# Substitutions in a minibinder against XoxI

The target is XoxI, from Nocardiaceae.

Target sequence: MSVKMTINESKRYSVSAEQIWKLCGAPGEIENWLPAVEKSWMEGDVRYAELAGGAGQARERVTEHDDAGHYYVYDYLDGPLVLKSFSSRFAVVPTADGGSEILWTAEFAADDESEGTELAGAVTGMYQGGLENIADVLGSVQS

Starting binder sequence: SKKKKEIRKLFRKFMREVKKEMYKMIYVIIALLNKAKKNDGDEDVAEEVREKIIEELTDFGKFVREKFREFRKEVQEVLNQ

Every structure and binding outcome here comes from computational prediction, and none has been measured in an experiment.

## Around the target's Pro80

Trial 1. The starting binder cannot be placed reliably on the target, so Lys35 and Lys38 in its first helix have no assignable contacts. What happens with K35L and K38Q?

Result: The variant is predicted to bind more tightly and becomes the working design. Gln38 hydrogen-bonds to the backbone of the target's Pro80 and rests against Val82, while Leu35 only grazes Pro80. Glutamine's amide plausibly suits this loop backbone, though either substitution could be responsible.

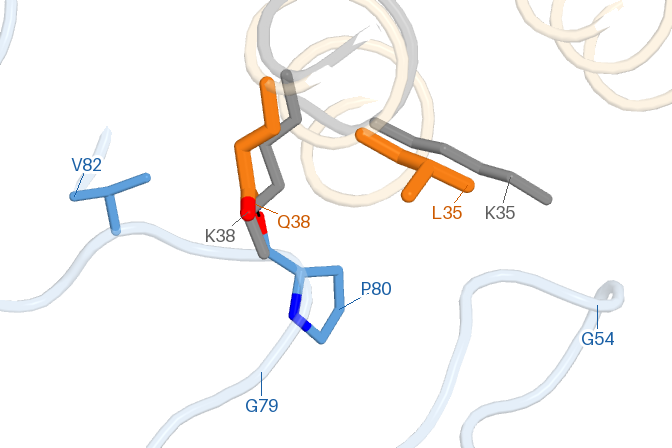
K38Q and K35L near the target's Gly54, Gly79, Pro80 and Val82, with old side chains in gray, new ones in orange and target residues in blue. Each close-up shows one of several predicted models, with close polar atoms joined by dashes; some don't hold up in repeat predictions, and the text doesn't count them.

Trial 2. The binder's Leu32 lies against the target's Ala55, and Gln38 holds the backbone of Pro80. How do L32H and Q38D fare together?

Result: The pair is predicted to bind more weakly, and the binder's position becomes uncertain. Histidine is more polar than leucine, and aspartate cannot donate a hydrogen bond to a backbone carbonyl, so both are possible causes.

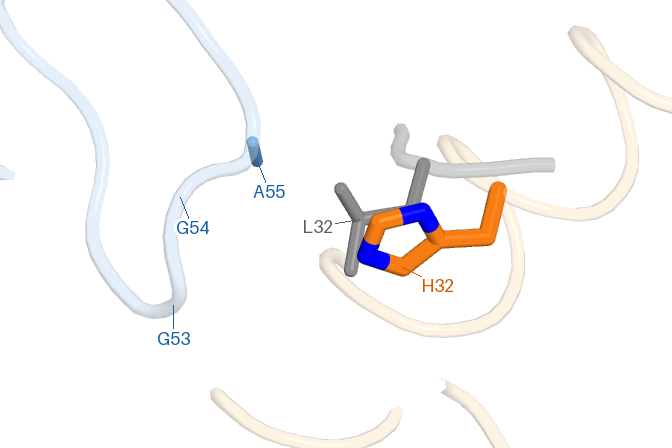
L32H beside the target's Gly53, Gly54 and Ala55.

## The middle of the binder's first helix

Trial 3. The binder's Tyr27 sits among the target's Leu51, Leu81, Ala122 and Met126, and Asn34 touches Leu81. What follows from Y27H with N34T?

Result: This variant is predicted to bind far more weakly, with no dependable placement. A smaller, polar ring may fit poorly among those nonpolar side chains, but threonine could also contribute.

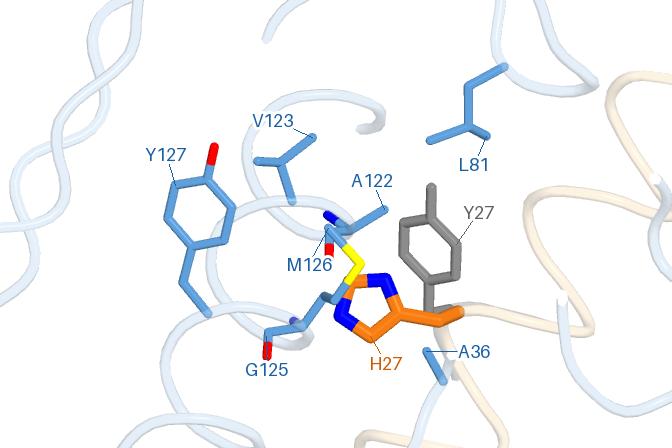
Y27H laid onto the earlier design's pose, near the target's Ala36, Leu81, Ala122 and Met126.

Trial 4. The binder's Val28 meets the target's Ala52 and Gly53, while Leu32 meets Ala55 in the same loop. What do V28K and L32E do?

Result: Again the binder is predicted to bind far more weakly, and its pose is unresolved. Alanines and glycines offer no countercharge, so covering them with either charged side chain is probably costly.

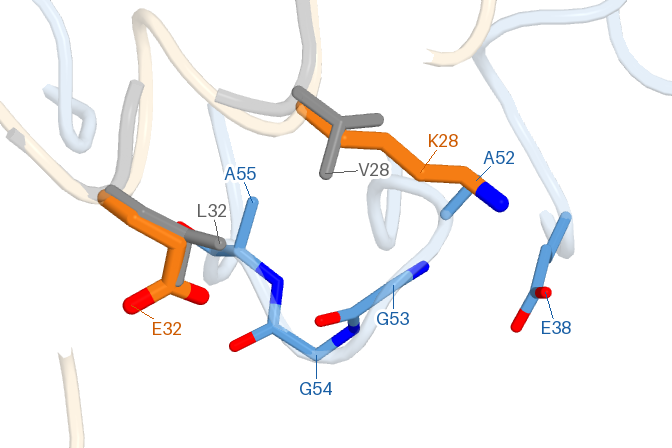
V28K and L32E laid onto the earlier design's pose, near the target's Glu38, Ala52, Gly53 and Ala55.

Trial 5. The binder's Tyr27 contacts the target's Leu51, Leu81, Ala122 and Met126. What is the effect of Y27F, which removes only its hydroxyl?

Result: With phenylalanine the binder is predicted to bind more tightly, and Y27F joins the working design. The ring keeps those partners and adds the target's Ala36, while the binder's Ile30 reaches Glu118. This nonpolar pocket probably gives a hydroxyl little in return for the water it must shed.

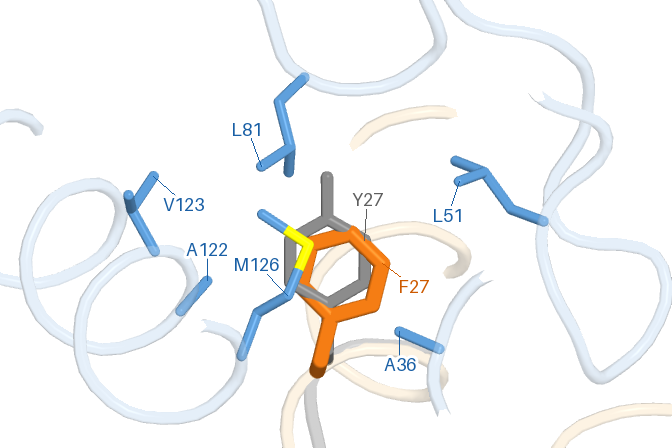
Y27F among the target's Ala36, Leu51, Leu81, Ala122, Val123 and Met126.

Trial 6. A turn away, the binder's Tyr23 lies across Gly125, Gln128 and Gly129 on a target helix and hydrogen-bonds to Gln128. How does Y23D compare?

Result: The variant is predicted to bind more tightly, so Y23D is carried forward. Asp23 touches only Gly125, and the binder's Lys19 takes over the bond to Gln128. The binder's Lys24 loses Ala36 and Ala52, and its Val28 loses Gly53. These losses make the gain hard to explain, though a shorter side chain may let the helices settle together better.

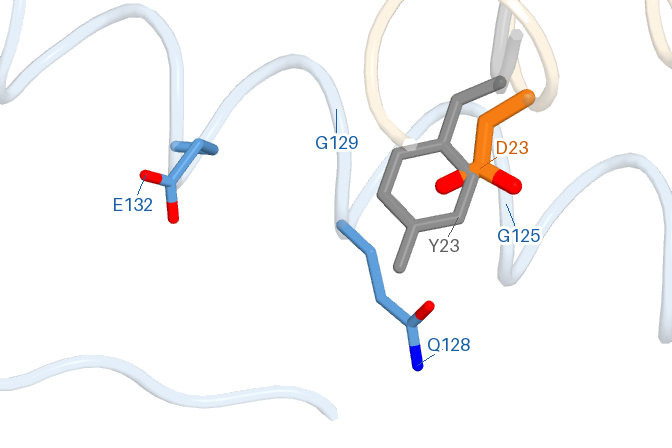
Y23D beside the target's Gly125, Gln128, Gly129 and Glu132.

## The target's two neighboring loops

Trial 7. The binder's Val28 touches the target's Ala52, and Lys52, on the binder's second helix, hydrogen-bonds to the backbone of the target's Gly54. What comes of V28I and K52L?

Result: Predicted binding is about the same, and the working design stays. Ile28 reaches Ala55 as well as Ala52, while Leu52 rests on Gly54 without the hydrogen bond. The binder's Ile30, Ala31 and Asn34 also gain contacts. Either the changes offset each other or none matters much.

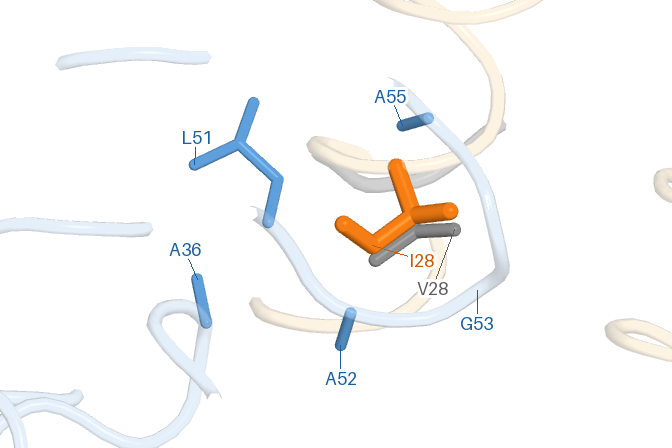
V28I near the target's Ala36, Leu51, Ala52, Gly53 and Ala55.

Trial 8. The binder's Gln38 now bonds to the backbone of the target's Gly79 and Pro80 and touches Val82, while Lys52 bonds to Gly54. What about Q38Y with K52Q?

Result: The combination is predicted to bind far more weakly. Tyr38 keeps only the Val82 contact, and Gln52 shifts to the backbone of the target's Gly53. The lost bonds at position 38 are the likelier cause, since trial 7 gave up the Lys52 bond without net cost.

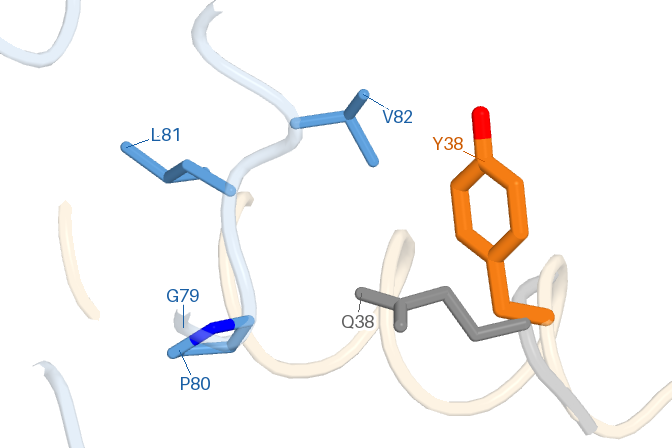
Q38Y beside the target's Gly79, Pro80, Leu81 and Val82.

Trial 9. The binder's Asp23 touches the target's Gly125, and Gln38 holds Gly79, Pro80 and Val82. What happens when D23Y and Q38K restore both starting residues?

Result: This binder is predicted to bind far more weakly. Tyr23 regains its old contacts, and Lys38 keeps Gly79 and Val82 but loses the Pro80 bond. The binder's Lys19 releases Gln128, and its Arg16 switches from Glu132 to Asp136. Trial 6 suggests that tyrosine explains part of the decline, and lysine may add to it.

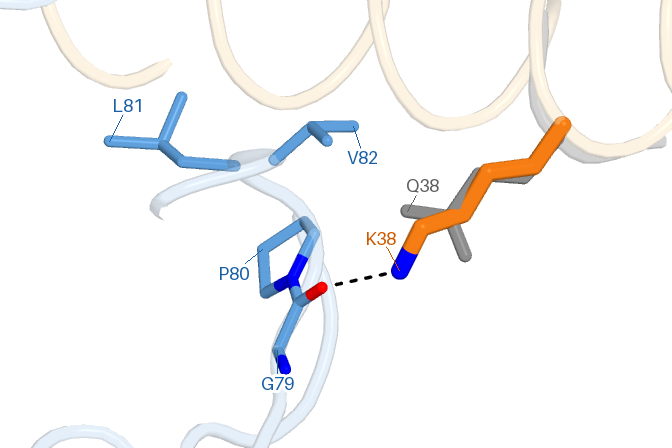
Q38K beside the target's Gly79, Pro80, Leu81 and Val82.

Trial 10. The binder's Asn34 rests against the target's Leu81. How does N34K fare alone?

Result: Lysine here is predicted to make the binder bind far more weakly, and no trustworthy pose emerges. Although the target's Glu115 and Glu118 are nearby, a long, charged side chain may not fit so close to Leu81.

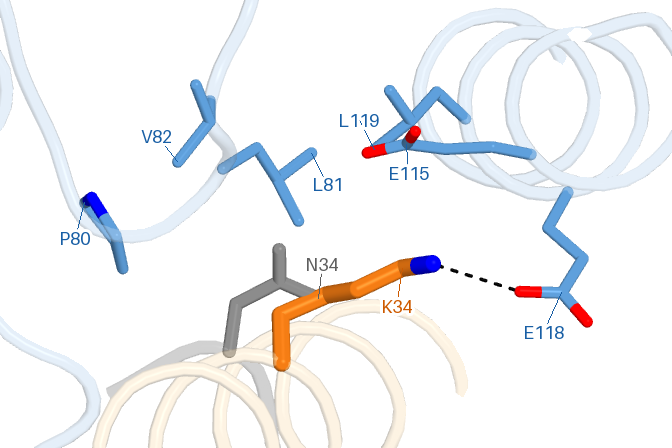
N34K near the target's Leu81, Val82, Glu115, Glu118 and Leu119.

Trial 11. The binder's Leu32 leans on the target's Ala55. What does another nonpolar residue do in L32M?

Result: The variant is predicted to bind far more weakly. Met32 hardly reaches Ala55, the binder's Asn34 leaves Leu81, and Gln38 loses both backbone bonds, although Arg16 and Lys24 gain contacts farther along the helix. Leucine's branched shape may brace the binder so that it can grip the Pro80 loop.

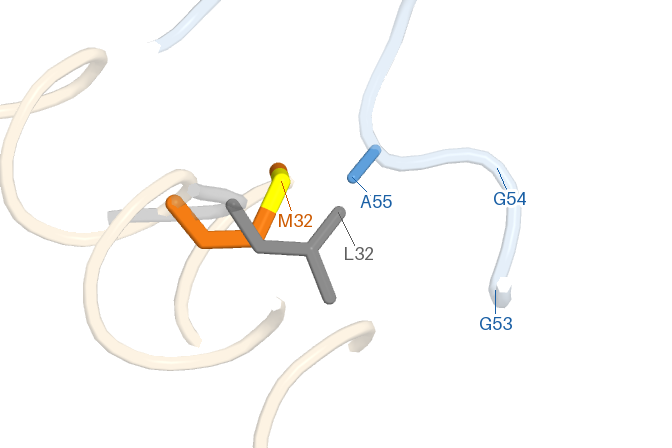
L32M beside the target's Gly53, Gly54 and Ala55.

Trial 12. The binder's Val28 touches the target's Ala52. What difference does V28L make?

Result: Predicted binding is essentially unchanged, and valine stays. Leu28 also touches only Ala52, suggesting that this spot has room for a larger nonpolar group but does not reward it.

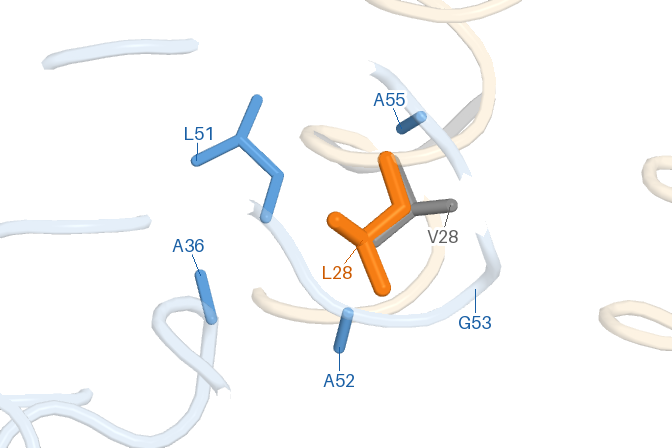
V28L near the target's Ala36, Leu51, Ala52, Gly53 and Ala55.

## The nonpolar pocket and the target helix beside it

Trial 13. The binder's Phe27 is surrounded by the target's Ala36, Leu51, Leu81, Ala122 and Met126, with Val28 next door on Ala52. What follows from F27R and V28A?

Result: The pair is predicted to bind far more weakly, and the binder cannot be placed with confidence. Putting arginine's charge into a nonpolar pocket is the likely problem, though shrinking position 28 may also hurt.

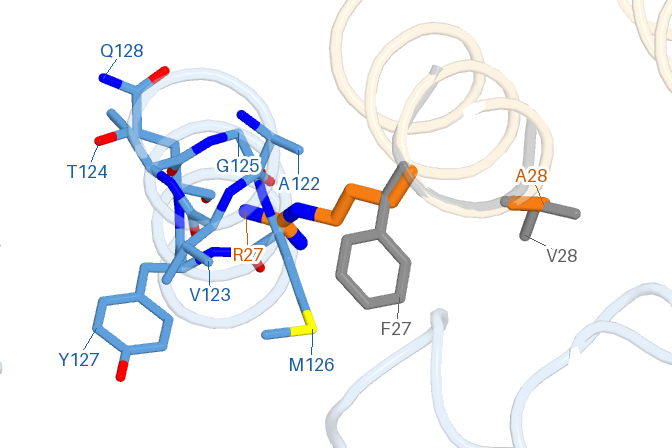
F27R and V28A laid onto the earlier design's pose, near the target's Ala122, Val123, Gly125 and Met126.

Trial 14. The binder's Ile30 sits on the target's Ala122, while Glu55 in its second helix has no lasting target contact. How do I30V and E55N compare?

Result: This variant is predicted to bind more tightly, and both substitutions enter the working design. Val30 touches Glu118 and Ala122, and Asn55 still has no steady partner. The binder's Ala31 now meets Leu81, and Asn34 bonds to the backbone of Val82. Valine may allow a closer approach, but similar contacts appeared in trial 7 without benefit, and removing the charge at position 55 could matter too.

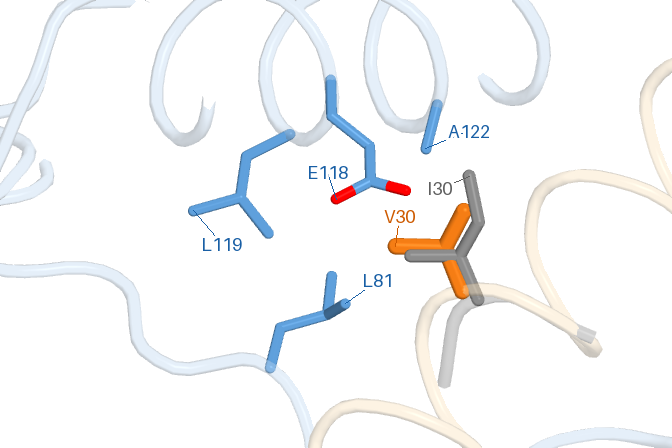
I30V near the target's Leu81, Glu118, Leu119 and Ala122.

## The edges of the interface

Trial 15. The binder's Arg16 forms a salt bridge with the target's Glu132. What does R16F do?

Result: The binder is predicted to bind more weakly. Phe16 finds no consistent partner, and the binder's Lys20 loses Gly129. This acidic stretch of the target helix seems to prefer a positive charge.

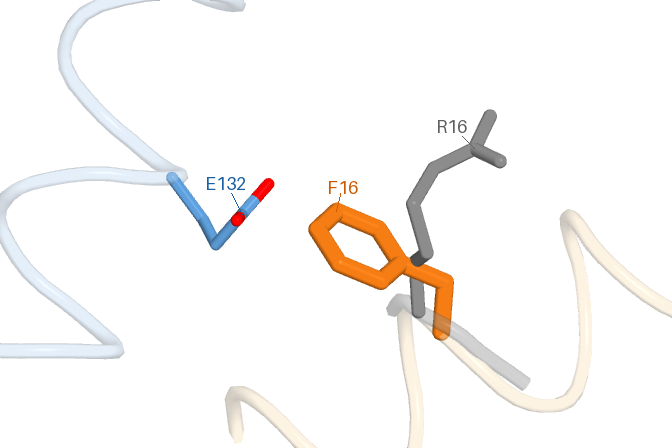
R16F near the target's Glu132.

Trial 16. The binder's Val28 touches the target's Ala52, and Glu56 only brushes Gly53. What is the effect of V28I with E56Q?

Result: Predicted binding holds roughly level, so neither is kept. Ile28 again adds Ala55, Gln56 still just brushes Gly53, and the binder's Phe27 picks up Val123. As in trials 7 and 12, extra bulk at position 28 brings no evident benefit.

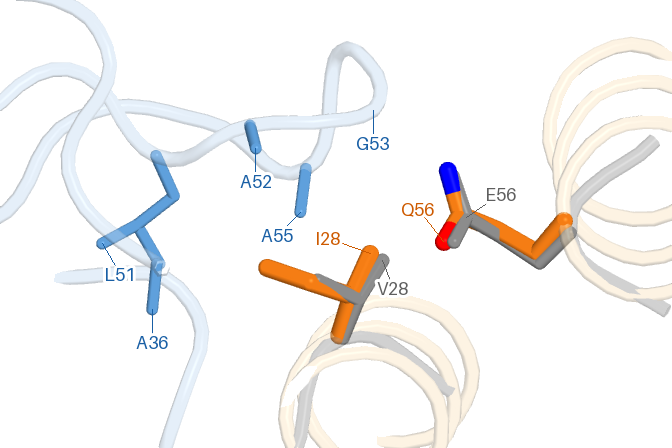
V28I and E56Q near the target's Leu51, Ala52, Gly53 and Ala55.

Trial 17. The binder's Arg16 pairs with the target's Glu132, while Asn34 touches Leu81 and Val82 and bonds to the Val82 backbone. What comes of R16Y with N34Q?

Result: The variant is predicted to bind more weakly, and the working design stands. Tyr16 touches and hydrogen-bonds to the target's Asp136 and Glu132, the latter through its backbone. Gln34 keeps Leu81 and the Val82 bond, adding Leu119 and a bond to Glu115. However, the salt bridge is gone, and the binder's Lys20 loses Gly129 and Asn133. As in trial 15, losing arginine may be the cost, though Gln34 could share the blame.

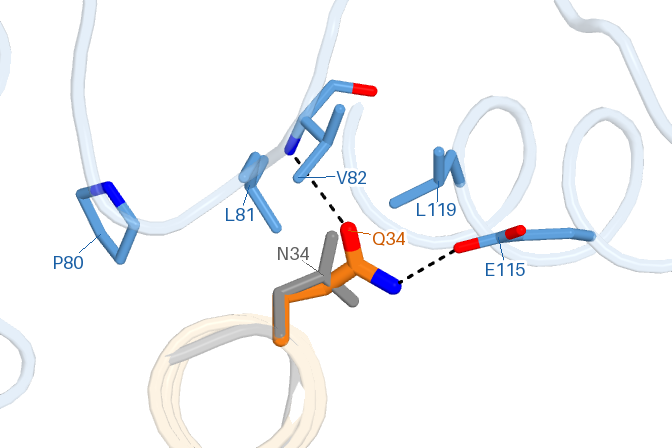
N34Q near the target's Pro80, Leu81, Val82, Glu115 and Leu119.

## What XoxI wants from a binder

The best design comes from trial 14 and carries Y23D, Y27F, I30V, K35L, K38Q and E55N. It is predicted to bind far more tightly than the start, with a confidently modelled interface.

Final binder sequence: SKKKKEIRKLFRKFMREVKKEMDKMIFVIVALLNLAKQNDGDEDVAEEVREKIINELTDFGKFVREKFREFRKEVQEVLNQ

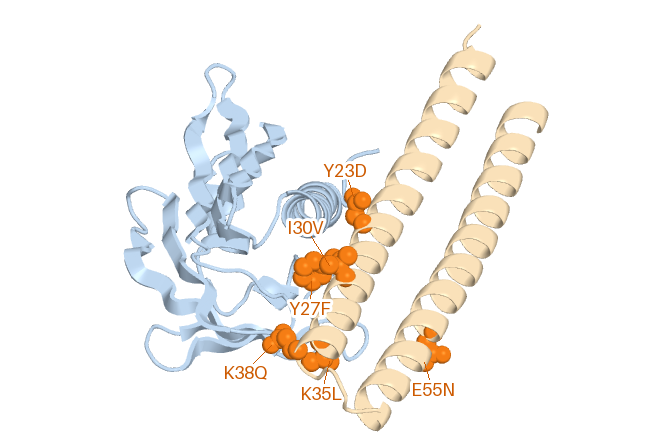
The whole final complex, with the target in pale blue, the binder in pale orange and side chains that differ from the start as orange spheres.

The binder's first helix carries most of the interface. At its center, the predictions favor phenylalanine at position 27, in the pocket formed by the target's Ala36, Leu51, Leu81, Ala122 and Met126. Around it they favor aspartate over tyrosine at 23, a medium nonpolar residue at 28, leucine at 32 against the target's Ala55, and possibly valine at 30.

Toward one end, they favor neutral amides on the binder, Asn34 and Gln38, bonding to the target's backbone between Gly79 and Val82. Toward the other, they favor the binder's Arg16 opposite Glu132. The model also pairs the binder's Lys19, Lys20 and Lys37 with the target's Gln128, Asp136 and Glu115, respectively, though these lysines go untested.

The predictions argue against methionine at 32, lysine at 34 and aromatic rings at 16. On the less certain evidence of paired substitutions, they also disfavor histidine or arginine at 27, charges at 28 or 32, and replacing Gln38.